# Designing a minibinder against the CUB domain of mouse Seizure 6-like protein 2

Target, the CUB domain of mouse Seizure 6-like protein 2: CGGTIHNATLGRIVSPEPGGAAGPNLTCRWVIEAAEGRRLHLHFERVSLDEDNDRLMVRSGGSPLSPVIYDSDMDDVPERGLISDAQSLYVELLSETPANPLLLSLRFEAF

Starting binder: GYEVRVPGLRAADFSGAEIRTFVRKAPSGRLIVTLILIYPDGTVVIRQLKMENPEALGESRAEMIARIEKRARRVLTDADEEVQAAKRAQ

In silico complex, binder last:
Amino acid sequence: CGGTIHNATLGRIVSPEPGGAAGPNLTCRWVIEAAEGRRLHLHFERVSLDEDNDRLMVRSGGSPLSPVIYDSDMDDVPERGLISDAQSLYVELLSETPANPLLLSLRFEAF
Amino acid sequence: GYEVRVPGLRAADFSGAEIRTFVRKAPSGRLIVTLILIYPDGTVVIRQLKMENPEALGESRAEMIARIEKRARRVLTDADEEVQAAKRAQ
Repeated sequence: CGGTIHNATLGRIVSPEPGGAAGPNLTCRWVIEAAEGRRLHLHFERVSLDEDNDRLMVRSGGSPLSPVIYDSDMDDVPERGLISDAQSLYVELLSETPANPLLLSLRFEAF
Repeated sequence: GYEVRVPGLRAADFSGAEIRTFVRKAPSGRLIVTLILIYPDGTVVIRQLKMENPEALGESRAEMIARIEKRARRVLTDADEEVQAAKRAQ
């Protein structure tokens, strides 16, 4: 799971993926990069996480040092989604034991 | 709300900060857990979590405290890192 999406326009990040990794301590990291000068809107289509074992973080920027704009430990799922202030979003899903059922579907759109 | 002792959250793990943990029930029935880091230099950091009500999960007090410790540790670790980074930048 994870990876970089270059020249992003419209798409989805999903977990679990068909044929995805199984086992404890799952870590998925996505970088969504829109074209220069564009920004990203991230919609929370489906989020079913175990509050004890899973953590979803979203940062505005393309790195793990970019500013946090969403942390599932402290923030409710935003009804209107998230908007980057940069051309990239960094999305990280941590799961200590794949919860039954973990379901993540985030839709992104460059604008 | 009321204070809860969480012995697993030790000052040595958070740069010497005292950790205080408070729990109250939200109108929704879920718990709001307030975490306070109090550093020796007087710096205070506050974070909040929402958790499922232990009665809804049928869990014991010990199980509730274990869930609080786990959730709190990852949030407070991040918070402590932010504080130390800010102090280095000064």

Every structure and binding effect here was computed rather than measured, so read each as a prediction.

## 1. K50A, E52T, R71I

All told, the binder with K50A, E52T and R71I was predicted to bind much more weakly than the starting design, which remained the baseline. Binder K50 had formed a salt bridge with target D76, and binder R71 with target E51 and D73, while binder E52 had made a backbone hydrogen bond to target E51. The variant could not be placed reliably, plausibly because it had lost positive charges facing acidic residues.

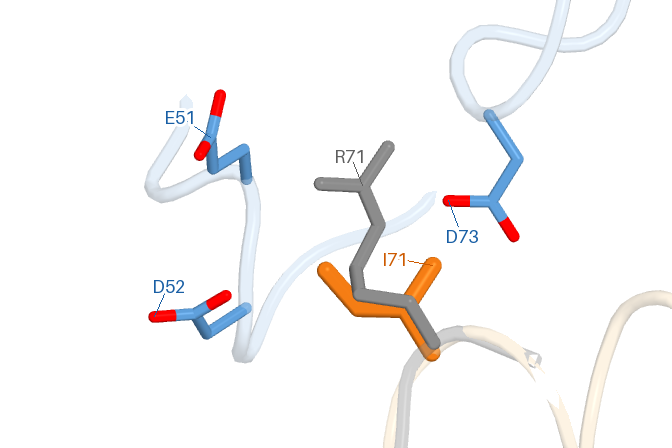
R71I overlaid on the baseline pose, with the old side chain gray, the new one orange, and target E51, D52 and D73 blue. These views use one predicted model apiece and draw its polar contacts as dashes; the description keeps to bonds found in a majority of the models.

## 2. K50H

Following K50H, the predicted complex was far less stable, and the baseline stood. This mutation alone left the binding arrangement uncertain. Histidine is shorter than lysine and mostly neutral, so it probably suited the surface near target D76 poorly.

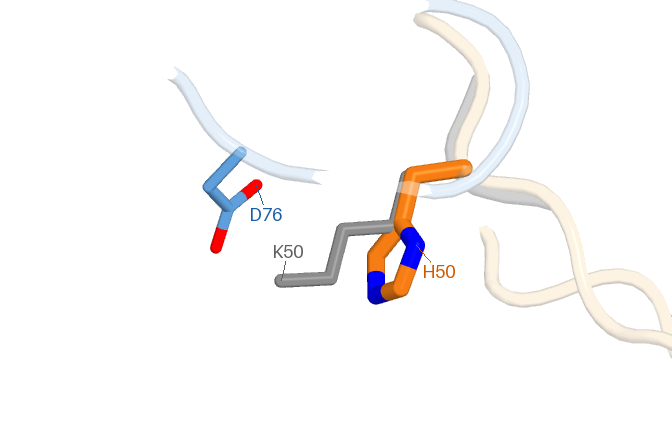
K50H overlaid on the baseline pose, beside target D76.

## 3. R67Y, R71H, V75Y

Modeling suggested that R67Y, R71H and V75Y greatly loosened binding, and they were discarded. The binder's helix had paired R67 with target E51 and D52, and R71 with target E51 and D73, while its V75 rested against target D73 and M74. No dependable pose emerged; lost charge, crowding by the rings, or both could have been responsible.

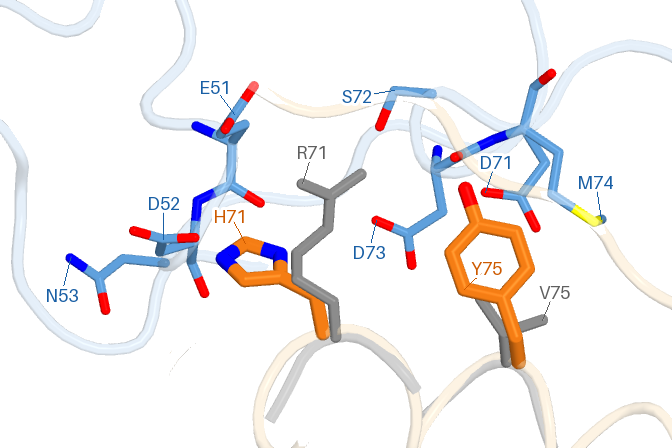
R71H and V75Y overlaid on the baseline pose, near target E51, D73 and M74.

## 4. R47A, R67M, K70R, R74K

With R47A, R67M, K70R and R74K, the binder was expected to bind much more loosely, so the baseline stayed. Binder R47 had lain against target M74, and binder K70 had reached target D52, N53 and E96. Binder R74 had paired with target D73 and hydrogen-bonded to the target backbone at E51, D52 and D54.

The variant's position was unresolved. Lysine keeps arginine's charge but lacks its broad hydrogen-bonding group, which may have mattered at binder position 74, although charge was also lost at 47 and 67.

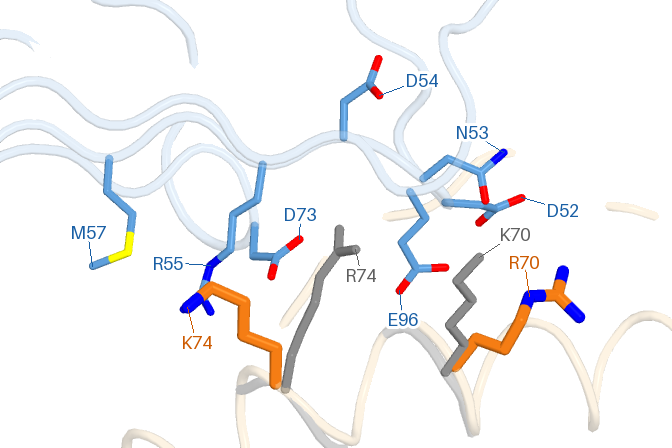
R74K and K70R overlaid on the baseline pose, near target D52, N53, D73 and E96.

## 5. D78T

For D78T, the computed binding outlook was strongly positive, and this design became the baseline. On the binder's helix, D78 had formed a salt bridge with target R55 but also sat close to the negative target D71. Threonine hydrogen-bonded to target R55 instead, probably keeping a useful partner while relieving the repulsion. A salt bridge has to be judged together with its neighbors.

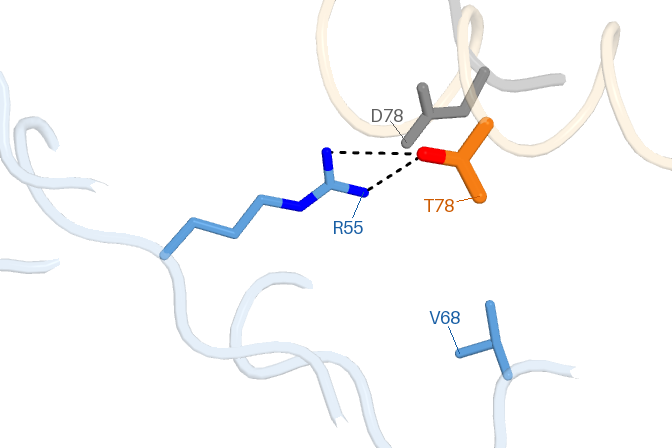
D78T with target R55 and V68.

## 6. M51N, R74H, V75W, E82M

Overall, the M51N, R74H, V75W and E82M variant had far weaker predicted binding and was dropped. Binder M51 and E82 had only grazed the target, whereas binder R74 and V75 had been closely engaged around target D73. With no trustworthy pose to inspect, the likelier causes were histidine's short reach and tryptophan's bulk.

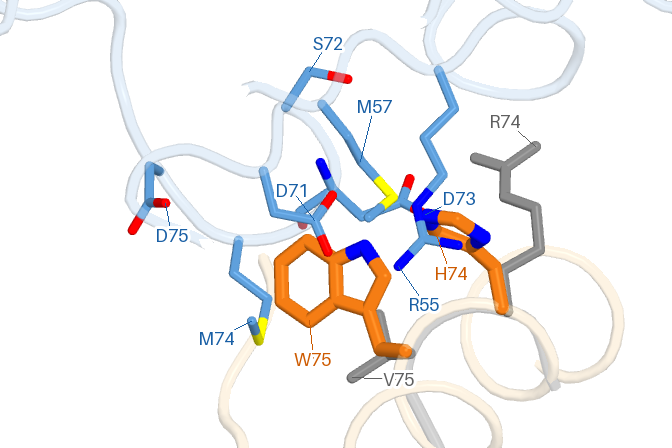
R74H and V75W overlaid on the baseline pose, near target R55, D73 and M74.

## 7. G1N, I32V, Q48P

After G1N, I32V and Q48P, the modeled complex was about equally stable, and the baseline was kept. Binder positions 1 and 32 made no lasting target contact before or after. In the binder's third strand, P48 settled against target M74, which glutamine had only brushed, and binder L49 met target D73. Binder R71 lost its hydrogen bond to the backbone of target D73, perhaps offsetting the added packing.

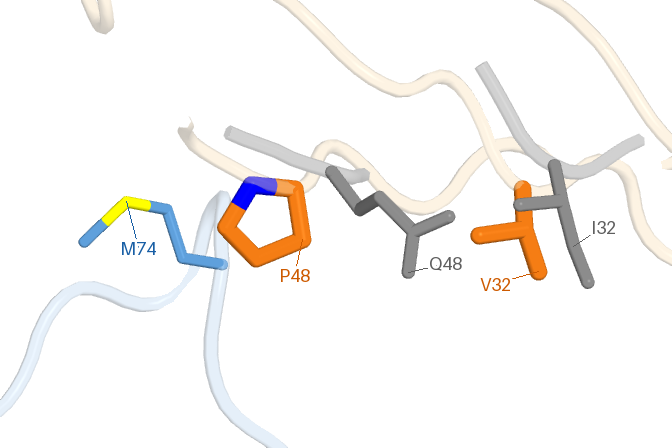
Q48P and I32V with target M74.

## 8. R47M, R67K, E82F

The modeled complex suggested that R47M, R67K and E82F loosened binding, so none was kept. Binder M47 preserved the packing against target M74. Binder K67 still paired with target D52 but lost arginine's packing there and its salt bridge to target E51, a possible cost of the shorter side chain. Binder F82 found no steady partner, where glutamate had skimmed target V68.

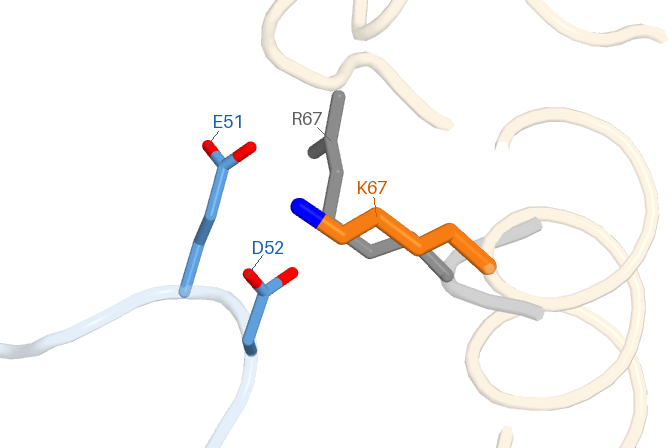
R67K with target E51 and D52.

## 9. R67Y, K70S, R71H, R74N

Given R67Y, K70S, R71H and R74N, the binder was predicted to hold the target far more loosely, and the baseline stood. These mutations stripped the helix of the positive side chains that had paired with target E51, D52, D73 and E96. No clear placement remained, suggesting that polar but largely neutral groups were poor substitutes.

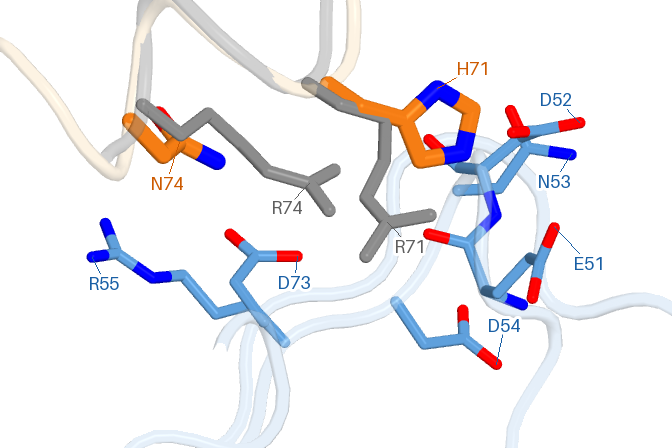
R74N and R71H overlaid on the baseline pose, near target E51, D52 and D73.

## 10. Y2L, V44I, K50R, M51L

The predicted binding outlook for Y2L, V44I, K50R and M51L was negative, and they were set aside. In this baseline, binder K50 only lightly touched target E51 and D76, and arginine made a salt bridge to the latter. Binder position 51 stayed marginal, and positions 2 and 44 stayed out of steady contact. Binder R67 lost its salt bridge to target D52, but this exchange of contacts did not clearly explain the decline.

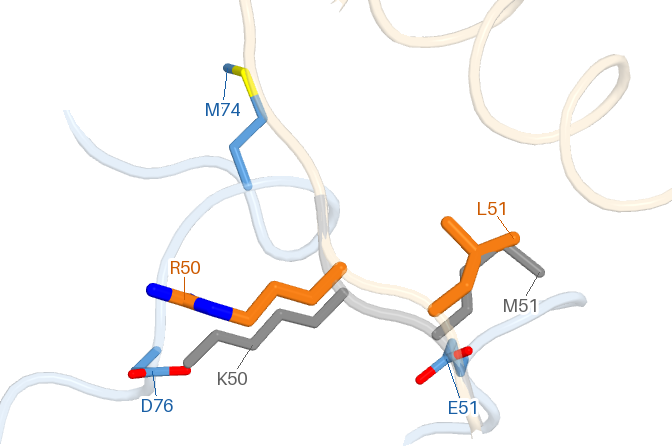
K50R and M51L with target E51, M74 and D76.

## 11. S28N, P54R, E63Q

All told, the S28N, P54R and E63Q variant was predicted to bind more strongly, and it became the baseline. Binder P54, in a loop, had made no steady contact, but arginine there formed a salt bridge with target D52. Binder R67 gave up that same partner, and binder E52 came near the like-charged target E51.

Binder positions 28 and 63 remained off the interface. The new salt bridge and a more positive net charge may both have helped, but no mutation was tested alone.

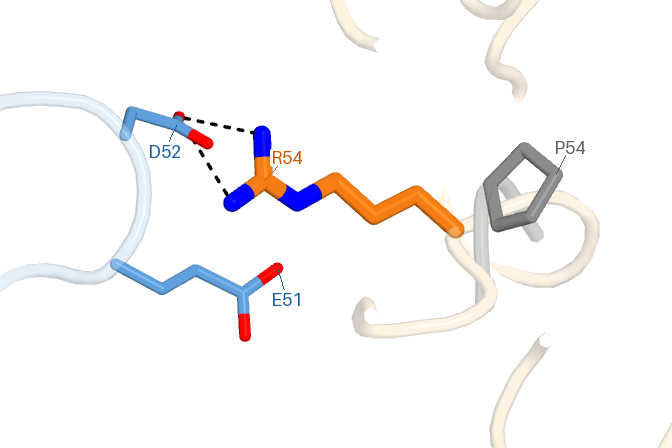
P54R with target E51 and D52.

## 12. E52N, R71N, R74Y

Following E52N, R71N and R74Y, the computed complex was much less stable, and the design was rejected. Its geometry was uncertain. Neutralizing binder E52 might have eased repulsion from target E51, but any relief was apparently outweighed by losing the arginines that had engaged target E51, D73 and the nearby backbone.

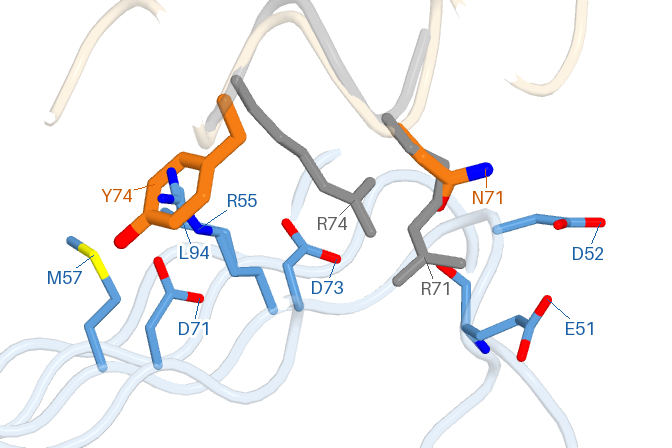
R74Y and R71N overlaid on the baseline pose, near target E51, D52, R55 and D73.

## 13. L49F, R71L, R74M

Modeling indicated that L49F, R71L and R74M sharply loosened binding, leaving the baseline unchanged. Binder L49 had scarcely reached target D73, so suspicion fell mainly on the helix. Leucine and methionine can mimic arginine's nonpolar stem but not its charged, hydrogen-bonding tip, which may be why no convincing pose was found.

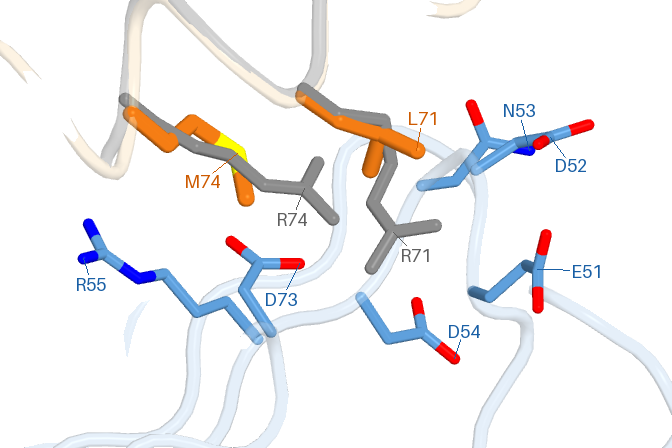
R74M and R71L overlaid on the baseline pose, near target E51, D52, R55 and D73.

## 14. S15N, V33A, S60T, E82M

With S15N, V33A, S60T and E82M, the binder was expected to bind more tightly, and all were carried into the baseline. Among these positions only 82 touched the target: glutamate had grazed target V68, whereas methionine packed against target L65. Elsewhere, binder L49 and K50 gained packing against target D73 and M74, respectively, and binder R71 lost its hydrogen bond to the backbone of target D73.

A flexible nonpolar side chain plausibly suited this hydrophobic target loop, though the other mutations may have contributed indirectly. E82M had also appeared in design 6, where its companions could have masked any benefit.

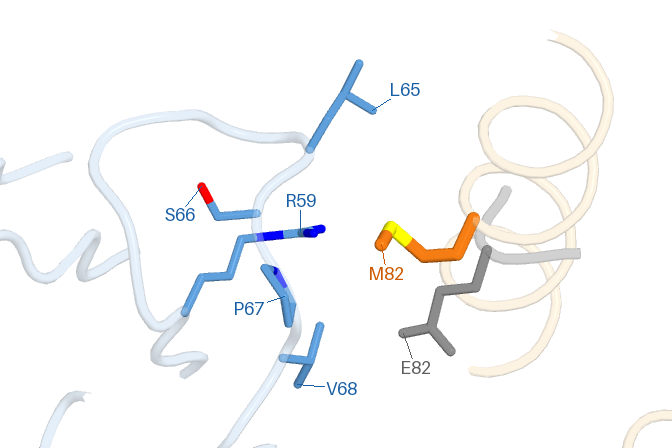
E82M with target R59, L65, P67 and V68.

## 15. L49V, K50E, V75S

For L49V, K50E and V75S, the modeled binding outlook was strongly negative, so the baseline held. Binder K50 had made a backbone-to-backbone hydrogen bond with target D73, packed against target M74 and paired with target D76. Glutamate lost all of this and was probably repelled by the acidic surface.

The smaller binder V49 and S75 also gave up packing, and binder R30, R54 and R67 lost salt bridges. A new pairing of binder E81 with target R59 evidently did not compensate.

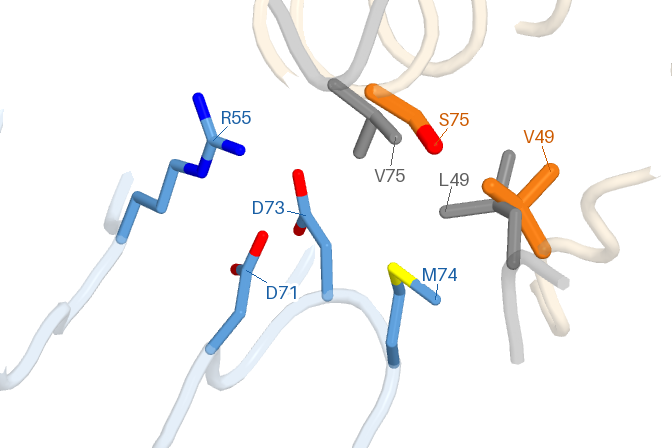
V75S and L49V with target R55, D71, D73 and M74.

## 16. R71K

On balance, the R71K variant was predicted to bind about as strongly as the baseline, which retained arginine. Lysine kept the hydrogen bond to the backbone of target E51 and the salt bridge to target D73, and its packing shifted to the latter. Salt bridges to target E51 disappeared here and at binder R30 and R54. Positive charge within reach of target D73 therefore seemed more important than arginine itself.

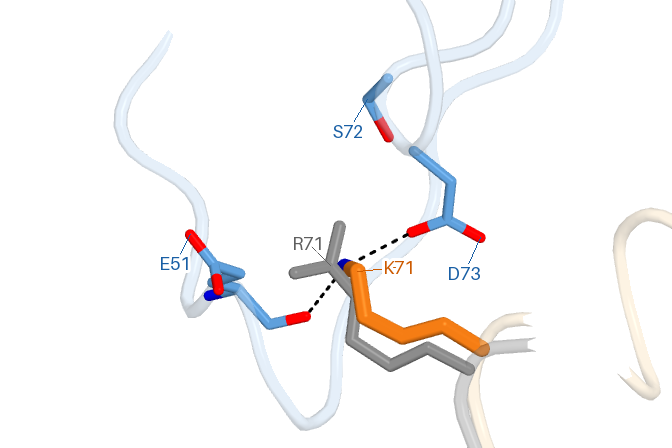
R71K with target E51, S72 and D73.

## 17. Q48R, L49F, E52L, R54L

After Q48R, L49F, E52L and R54L, the predicted complex was far less stable, and none was adopted. Binder L54 lost arginine's salt bridges to target E51 and D52, and binder F49 only brushed target D73, where leucine had packed. Binder K50 also lost its backbone hydrogen bond to target D73 and its packing against target M74.

Binder R48 stayed peripheral, while binder L52 kept the backbone hydrogen bond to target E51 and added packing. The losses apparently outweighed this and the renewed pairing of binder R67 with target D52.

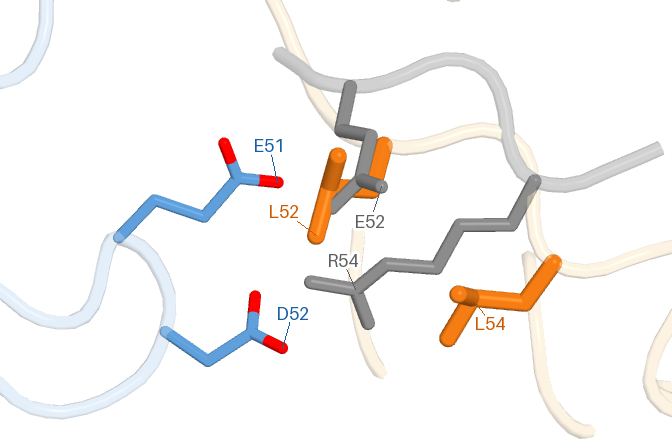
E52L and R54L with target E51 and D52.

## 18. L49R, K50F, M51R, R71Y

Modeling suggested that L49R, K50F, M51R and R71Y greatly loosened binding, and the baseline stayed. Aromatic rings replaced the binder side chains that had paired with target D76, E51 and D73, and the variant had no well-defined position. The new arginines preserved net charge, so the location of each charge probably mattered, as might the added bulk.

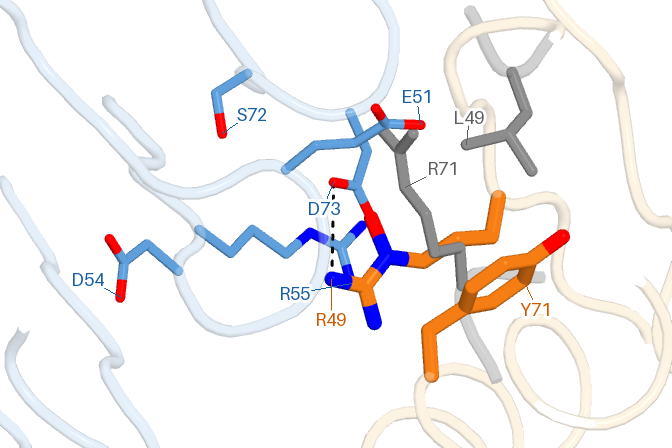
R71Y and L49R overlaid on the baseline pose, near target E51, R55 and D73.

## The resulting binder

Design 14 was the best overall, with much stronger predicted binding than the start and a confidently modeled interface. It carried D78T from design 5, S28N, P54R and E63Q from design 11, and its own S15N, V33A, S60T and E82M.

Final sequence: GYEVRVPGLRAADFNGAEIRTFVRKAPNGRLIATLILIYPDGTVVIRQLKMENREALGETRAQMIARIEKRARRVLTTADEMVQAAKRAQ

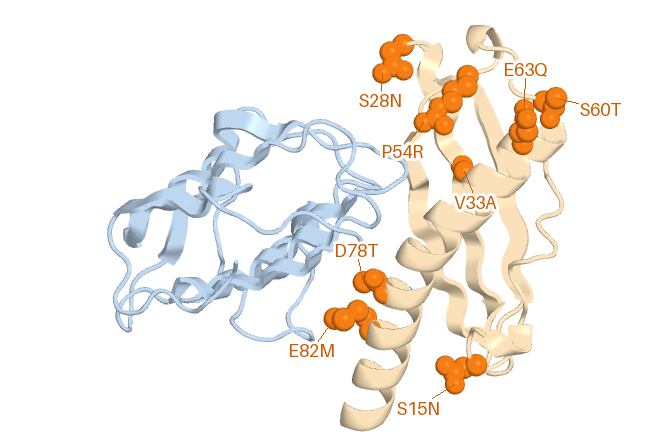
The whole final complex, with the target pale blue, the binder pale orange, and side chains that differ from the start as orange spheres.

## What this target wants from a binder

The predictions favored long, positive side chains facing target E51, D52, D73, D76 and E96. The binder supplied R67, K70, R71 and R74 from its helix, R30 and K50 from its strands, and R54 from a loop. Binder position 71 accepted lysine, and position 50 strongly preferred lysine to histidine. Arginine was the safest choice at 67 and 74, though neither was mutated alone.

Around these charges, the predictions favored moderately sized nonpolar residues: binder L49 and V75 against the target's D73–M74 stretch, and binder M82 against target L65. At binder position 78, they favored neutral threonine, able to hydrogen-bond to target R55 without repelling target D71.

They argued against acidic residues at binder positions 50 and 78, and against removing positive charge at 50, 54, 67, 71 or 74. They also disfavored aromatic rings or smaller side chains at 49 and 75. Most of these cautions rested on combined mutations, so they were less certain than the lessons of K50H, D78T and R71K.